Scientist: A phenylalanine sits in a loop of our target, a Fic family protein from Bacteroidota, beside helices bearing an arginine and a lysine. Our binder is a nanobody, numbered sequentially rather than by an antibody scheme.

The target, possibly just one domain: MITLIQAEKIHNILIDSFGGTKGIRDQGGLMSALSRPFQTFEGSDLYITVIEKAAALIESLINKHPFIDGNKRTGYVLMRLLLLDNGRALFQVSNQPL

The starting nanobody: QVQLVESGGGLVQAGGSLRLSCAASGITSSIAIMGWYRQAPGKERELVAGIEVDYGKTYYADSVKGRFTISRDNAKNTVYLQMNSLKPEDTAVYYCAAQRKYSSTPDYWGQGTQVTVSS

Here is the predicted structure of the unmutated complex.
Amino acid sequence: MITLIQAEKIHNILIDSFGGTKGIRDQGGLMSALSRPFQTFEGSDLYITVIEKAAALIESLINKHPFIDGNKRTGYVLMRLLLLDNGRALFQVSNQPL
Amino acid sequence: QVQLVESGGGLVQAGGSLRLSCAASGITSSIAIMGWYRQAPGKERELVAGIEVDYGKTYYADSVKGRFTISRDNAKNTVYLQMNSLKPEDTAVYYCAAQRKYSSTPDYWGQGTQVTVSS
Repeated sequence: MITLIQAEKIHNILIDSFGGTKGIRDQGGLMSALSRPFQTFEGSDLYITVIEKAAALIESLINKHPFIDGNKRTGYVLMRLLLLDNGRALFQVSNQPL
Repeated sequence: QVQLVESGGGLVQAGGSLRLSCAASGITSSIAIMGWYRQAPGKERELVAGIEVDYGKTYYADSVKGRFTISRDNAKNTVYLQMNSLKPEDTAVYYCAAQRKYSSTPDYWGQGTQVTVSS
């Protein structure tokens, strides 16, 4: 799972590289978007495949627009990280900051 | 910390319609899914419909697809169940439920409202 701290670090890097204004406009919306891919319902994952999880993530980031700028670019990078992390699920907990 | 209050139940003839409401109060920011469950006499409680609070995606039991519609009023923290083309087998106590973002099952339940469909 991508944490709020990880998402903010990536946003800052992308703003530094491509321009715009740093900052989270809606922290609750960001947390909602980051959690959606892993939501369960009726005892099962709502989004089962990594592709479904990635789609849920980027759709939610665009819907919530949680950063001041760079939401699409940040969303794309976070989606790519989620896709890459799926093949390394066994190590995801050991690599998490905080 | 979340309270759910249902309304709109009653007696209706087969083929008729009812609209249930569920008002949520308290600390609702942690809720990911709200929904309706029902329990008929002698049966286990079953899912009727659910909605993702922030994103509007809806889910329906097969027995109610095409007849029931779940919706939400974001401004009022209220979830609705529009029940059309009612059948006697829809007779049950209907419960509003709310599920937190990291939960697998509902965390909060309403008191229930009786729906009775006569032939």

Colleague: That phenylalanine is the target's F41, and the basic residues are R36 and K64. All the structures and interface effects here are computed, not measured. Each variant is compared with the baseline, the best design so far, and its mutations carry forward only if it improves on that.

Scientist: What happens with D to G at position 54 in CDR2, plus R to P at position 100 in CDR3?

Colleague: A large predicted loss, with no reliable binding pose. The binder's D54 forms a salt bridge with the target's K64 and a hydrogen bond to its S32, while R100 only grazes target Q39. Removing the carboxylate seems the likelier cause, though the pair leaves that open.

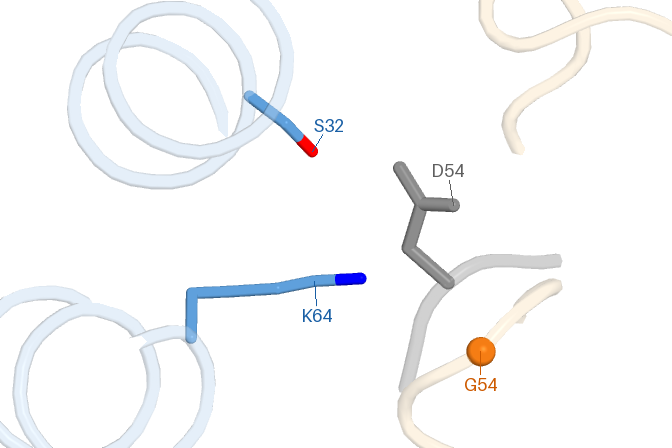
D to G at position 54 near target S32 and K64, with the old side chain gray, the new orange and target residues blue. In every panel, a dashed line is a polar contact in that particular model; some don't hold up in repeat predictions, and the text doesn't count them.

Scientist: And G to T at position 50 with Y to R at position 55, both in CDR2?

Colleague: They are predicted to weaken binding sharply, leaving the pose uncertain. G50 lies near the target's F41. Y55 packs against target R36, S60 and K64, and hydrogen-bonds to S32 and the A33 backbone. Arginine could be repelled by those basic neighbours, or threonine could crowd F41.

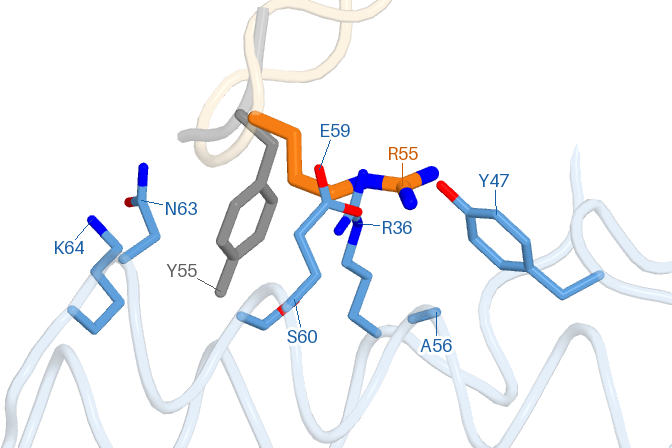
Y to R at position 55, overlaid on the baseline pose, near target R36, S60 and K64.

Scientist: What about G to D at position 56, also in CDR2?

Colleague: Predicted binding is essentially unchanged, so the baseline stays. Neither residue makes lasting contact with the target, which presumably leaves the added charge without a partner.

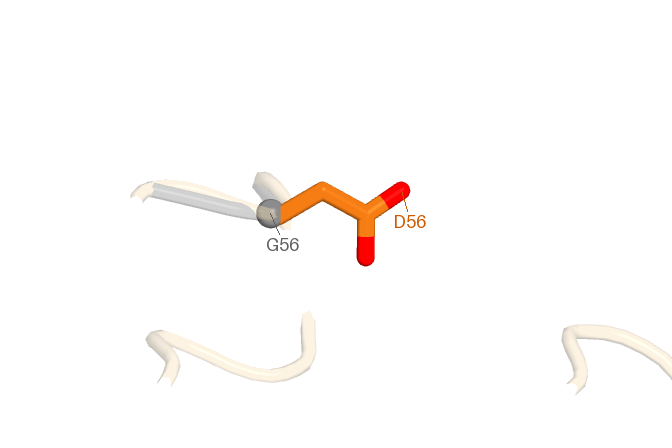
G to D at position 56, with no target residue close enough to draw.

Scientist: Next, Y to N at position 55 and, in CDR3, S to N at position 103?

Colleague: The predicted loss is large, and no convincing pose emerges. Asparagine may fit poorly where the tyrosine ring meets the target's helices. S103 hydrogen-bonds to target Q39 through its backbone, which a new side chain could disturb indirectly. Either mutation might be responsible.

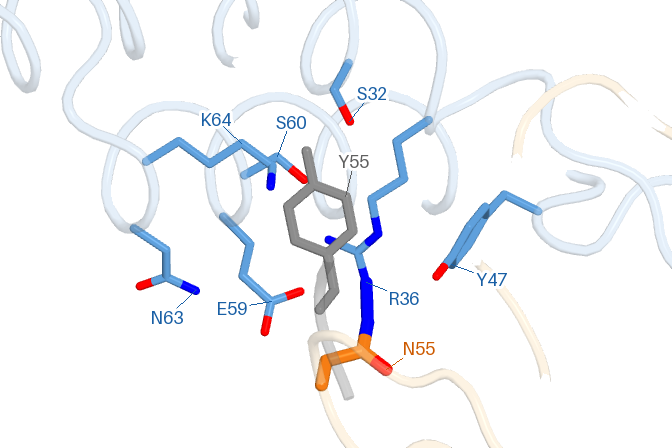
Y to N at position 55 among target S32, R36, S60 and K64.

Scientist: How does Y to D at position 55 fare alongside Y to W at position 59, in CDR2?

Colleague: That brings another large predicted loss, without a dependable pose. Aspartate might suit the target's R36 and K64, but target E59 is also nearby, and the binder's D54 already supplies negative charge. The binder's Y59 rests on target F41 and L46, where tryptophan may fit differently.

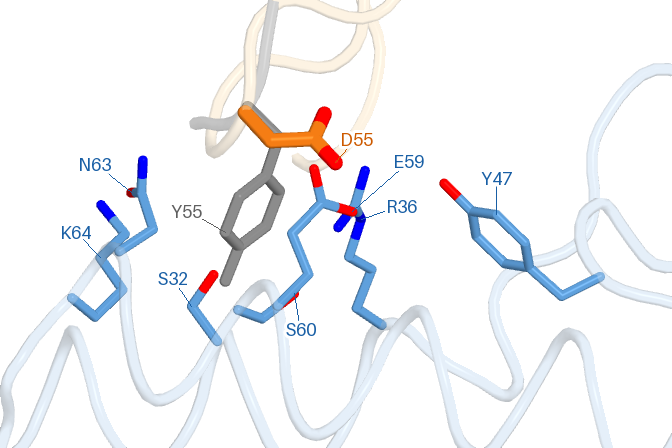
Y to D at position 55, superimposed on the baseline pose, near target R36, E59 and K64.

Scientist: Within CDR3, what of Y to N at position 102 and S to G at position 103?

Colleague: The prediction is about level, and the baseline stands. Y102's packing against target M1 and S35 disappears, so it seems dispensable. Glycine keeps the hydrogen bond to target Q39, since that bond uses the binder's backbone.

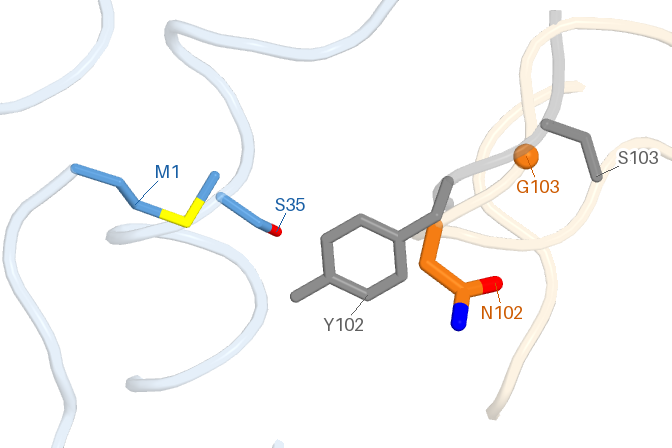
Y to N at position 102 and S to G at position 103, with target M1 and S35.

Scientist: In CDR1, A to L at position 32 with I to P at position 33?

Colleague: Binding is predicted to weaken greatly, and the pose becomes unreliable. The binder's A32 brushes target Q39, while I33 packs against Q39 and F41. Proline restricts the backbone and removes its amide hydrogen, so it may distort this stretch. Leucine could also be too long.

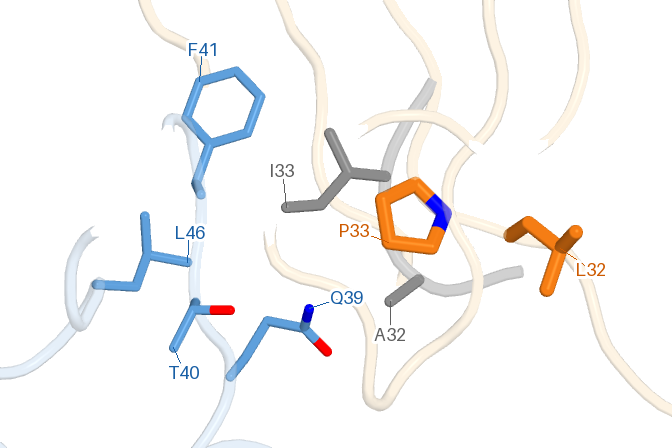
A to L at position 32 and I to P at position 33, placed on the baseline pose, near target Q39 and F41.

Scientist: Y to L at position 55, together with Y to G at position 59?

Colleague: A large predicted loss, with no clear docking arrangement. Leucine cannot make Y55's side-chain hydrogen bonds, and glycine removes the ring covering target F41 and L46. With both tyrosines changed, I can't apportion the loss.

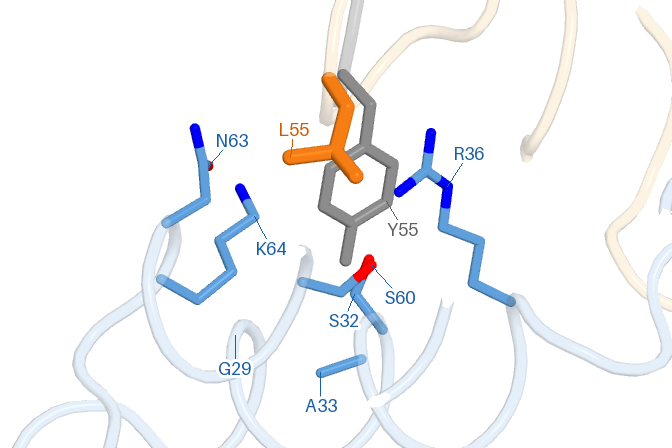
Y to L at position 55, overlaid on the baseline pose, near target S32, A33 and R36.

Scientist: What about S to T at position 30 in CDR1 and K to Y at position 101 in CDR3?

Colleague: A large predicted gain, making this the new baseline. S30 has no regular partner, whereas T30 packs against target G28. K101 only skims the target, but Y101 lies against its S32, R36, Q39 and K64. Trading a flexible cation for a broad ring plausibly suits this basic surface, though the mutations aren't separated. The binder's S29 also gains hydrogen bonds to target D26 and K64, while its E52 loses a salt bridge with target R36.

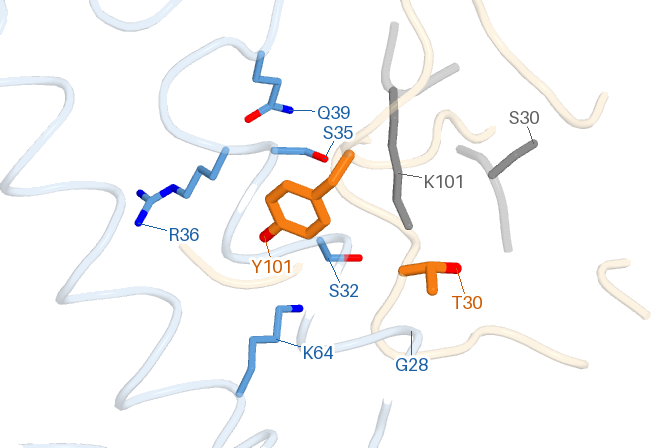
S to T at position 30 and K to Y at position 101, with target G28, S32, R36, Q39 and K64.

Scientist: And Y to K at position 59 alone?

Colleague: It is predicted to weaken binding substantially. Lysine still touches target F41 and adds a hydrogen bond to its backbone, but no longer packs against L46. The binder's S29 and T30 also lose their contacts with target D26 and G28, respectively. A thin, charged chain apparently covers this hydrophobic patch less well than tyrosine.

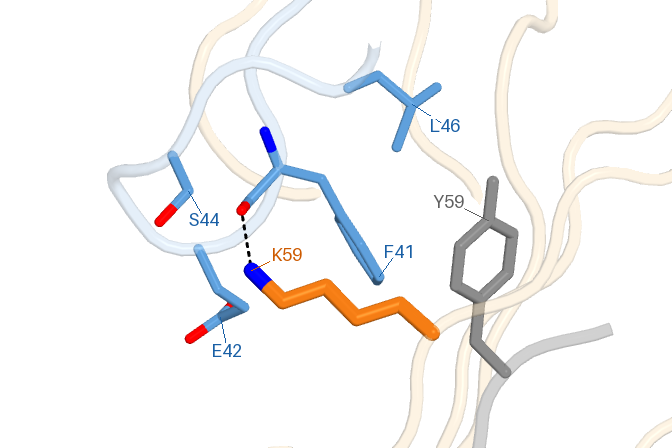
Y to K at position 59 beside target F41 and L46.

Scientist: Back in CDR1, S to Q at position 29?

Colleague: That gives a predicted loss. S29 hydrogen-bonds to target D26 and, through its own backbone, to K64. Glutamine loses both bonds and merely brushes target S32 and K64. It is polar too, but probably too long for this geometry.

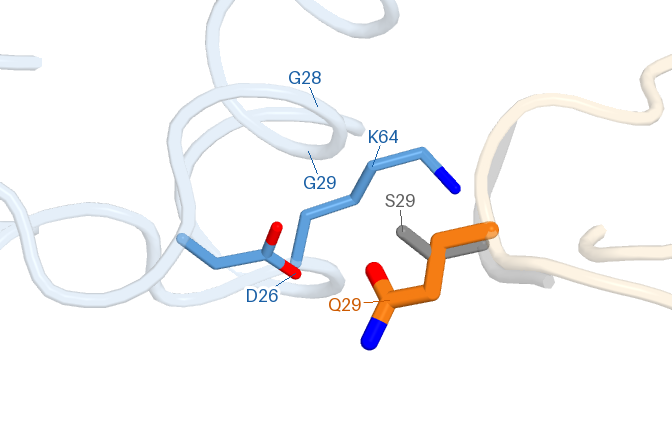
S to Q at position 29 near target D26, G28, G29 and K64.

Scientist: How about Y to G at position 55 with R to P at position 100?

Colleague: The pair is predicted to strengthen binding and becomes the baseline. Y55's hydrogen bonds to target R36, S60 and N63 go, as does its packing on R36 and E59. G55 hardly reaches the target, and P100 only grazes Q39. However, the binder's E52 regains its salt bridge with R36 and packs against L46. Glycine may let CDR2 settle differently, or proline may stiffen CDR3. So Y55 is dispensable in this setting, and the earlier losses can't simply be blamed on its missing ring.

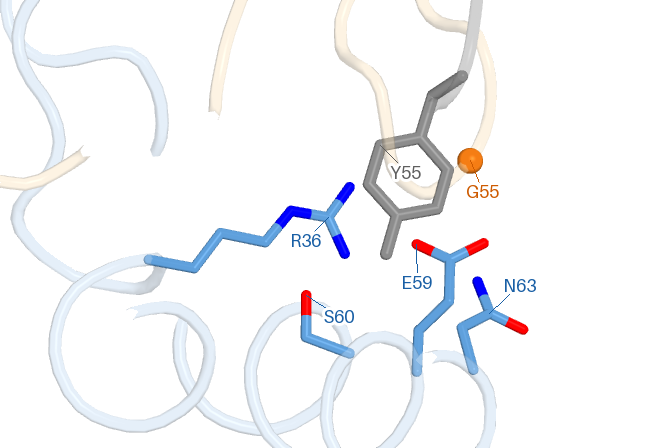
Y to G at position 55 near target R36, E59, S60 and N63.

Scientist: On this baseline, what does S to Q at position 29 do?

Colleague: Again, a predicted loss. Serine now hydrogen-bonds to target D26, S32 and the G29 backbone, and glutamine leaves only glancing contacts. The same result in both backgrounds suggests that a short polar side chain fits best.

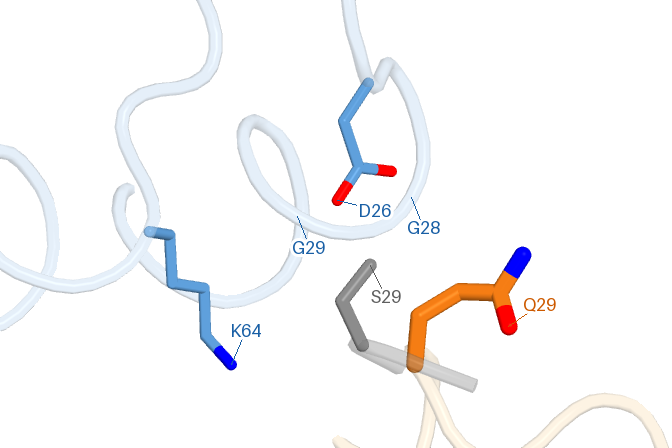
S to Q at position 29 with target D26, G28, G29 and K64.

Scientist: What follows from E to K at position 52, in CDR2?

Colleague: Predicted binding drops steeply, with no trustworthy pose. E52 pairs with the target's R36, hydrogen-bonds to Y47 and packs against L46 and Y47. Reversing its charge probably turns attraction to R36 into repulsion, and this time there is no second mutation to suspect.

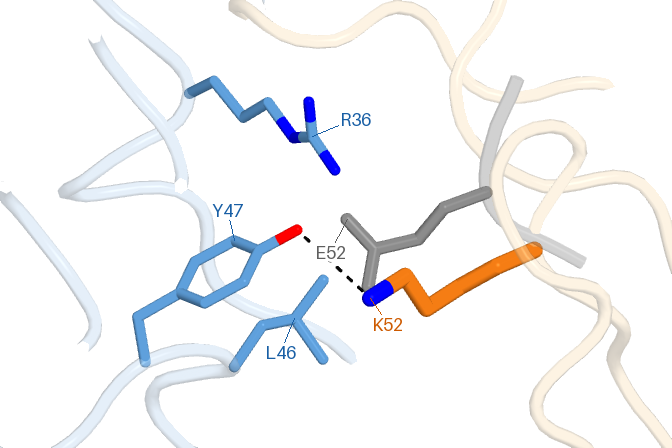
E to K at position 52 beside target R36, L46 and Y47.

Scientist: In CDR3, Q to W at position 99 and Y to F at position 101?

Colleague: The result is a large predicted loss and an unresolved pose. Q99 hydrogen-bonds to the backbone of target T40, and a bulky indole may be unable to reproduce that. Y101 now lies on target M31, S32 and S35. Phenylalanine keeps the ring but drops the hydroxyl, whose role these contacts don't reveal.

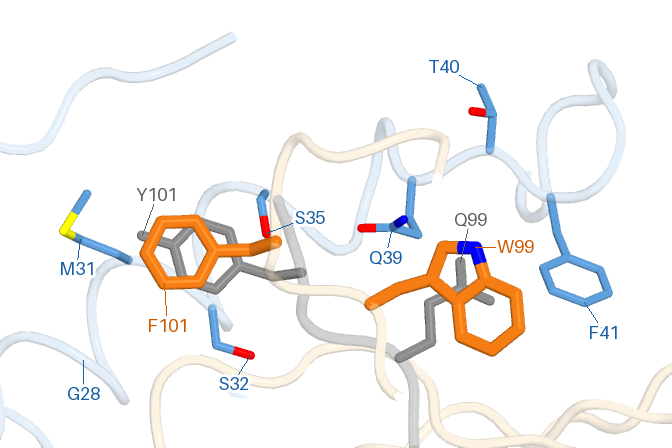
Q to W at position 99 and Y to F at position 101, with target M31, S32, S35 and T40.

Scientist: And A to V at position 32, in CDR1?

Colleague: A predicted gain, and it joins the baseline. Valine packs against target Q39, which alanine scarcely reaches, taking over that contact from the binder's I33. The binder's S104 also gains a backbone-to-backbone hydrogen bond with target E42. A little more hydrophobic bulk seems to fill a gap.

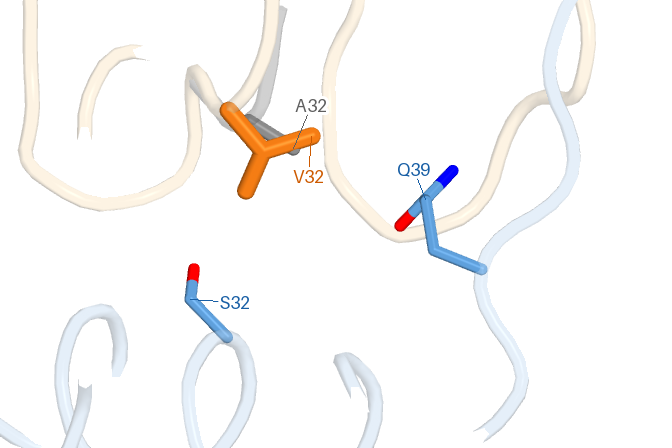
A to V at position 32 near target S32 and Q39.

Scientist: What of Y to W at position 59 with Q to W at position 99?

Colleague: Together they are predicted to weaken binding. Both tryptophans pack against target F41, but W59 touches E42 in place of L46, and W99 lacks the bond to the T40 backbone. The binder's framework Y37 also loses its hydrogen bond and packing with target E42. The larger rings may displace useful neighbouring contacts.

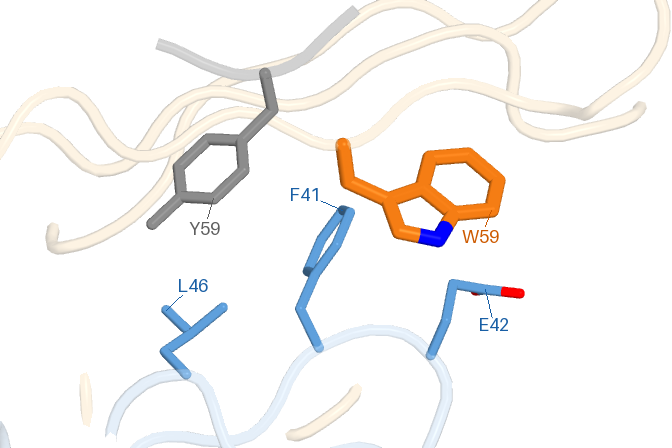
Y to W at position 59 beside target F41, E42 and L46.

Scientist: D to S at position 54, plus Y to F at position 101?

Colleague: The predicted loss is large. S54 keeps a backbone hydrogen bond to target R36, but loses D54's salt bridge with K64, hydrogen bond to S60 and packing against S60 and N63. F101 retains the tyrosine's packing on target M31, S32 and S35. That points toward the missing carboxylate, although neither mutation appears alone.

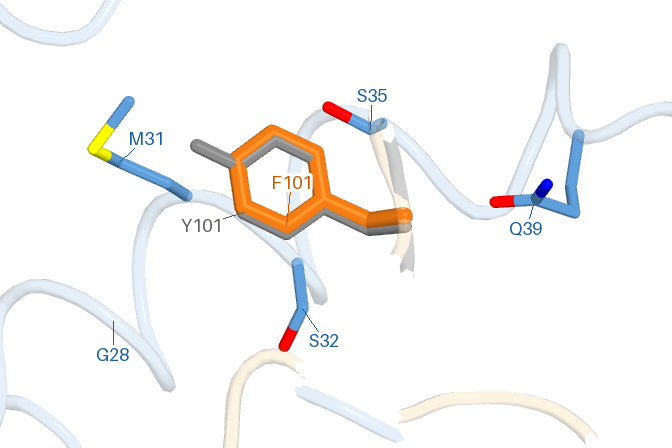
Y to F at position 101 with target M31, S32 and S35.

Scientist: Which design comes out best overall?

Colleague: The one combining S to T at position 30, A to V at position 32, Y to G at position 55, R to P at position 100 and K to Y at position 101. It shows a large predicted gain over the start, with a confidently modelled interface.

Its sequence: QVQLVESGGGLVQAGGSLRLSCAASGITSTIVIMGWYRQAPGKERELVAGIEVDGGKTYYADSVKGRFTISRDNAKNTVYLQMNSLKPEDTAVYYCAAQPYYSSTPDYWGQGTQVTVSS

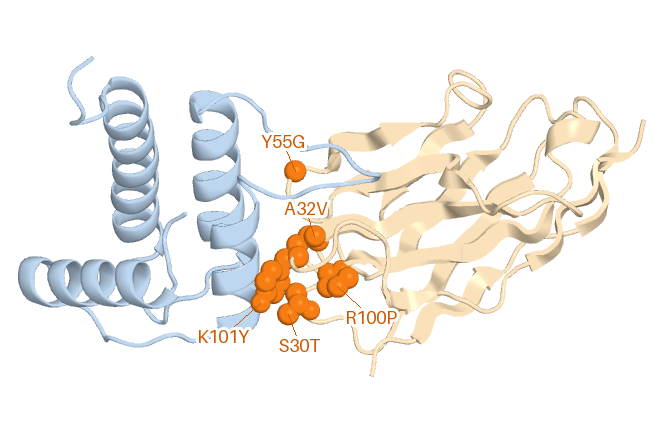
The whole final complex, with the target pale blue, the binder pale orange and side chains that differ from the start as orange spheres.

Scientist: So what does this target want from a binder?

Colleague: The predictions favor acidic residues at binder positions 52 and 54, facing target R36 and K64. They favor hydrophobic cover for target F41 from the binder's I33, framework L47 and Y59, with that tyrosine also reaching target L46.

Around these, they favor a short hydrogen-bonding serine at 29 for target D26 and a compact valine at 32 against target Q39. The binder's Y37 and Q99 supply hydrogen bonds to target E42 and the T40 backbone. T30 with Y101, and G55 with P100, are supported only as pairs. Positions 56 and 102 look tolerant, and 103 binds through its backbone.

Avoid lysine at 52 or 59 and glutamine at 29. On the weaker evidence of paired mutations, also avoid removing the acid at 54, putting proline at 33, or crowding target F41 with tryptophans.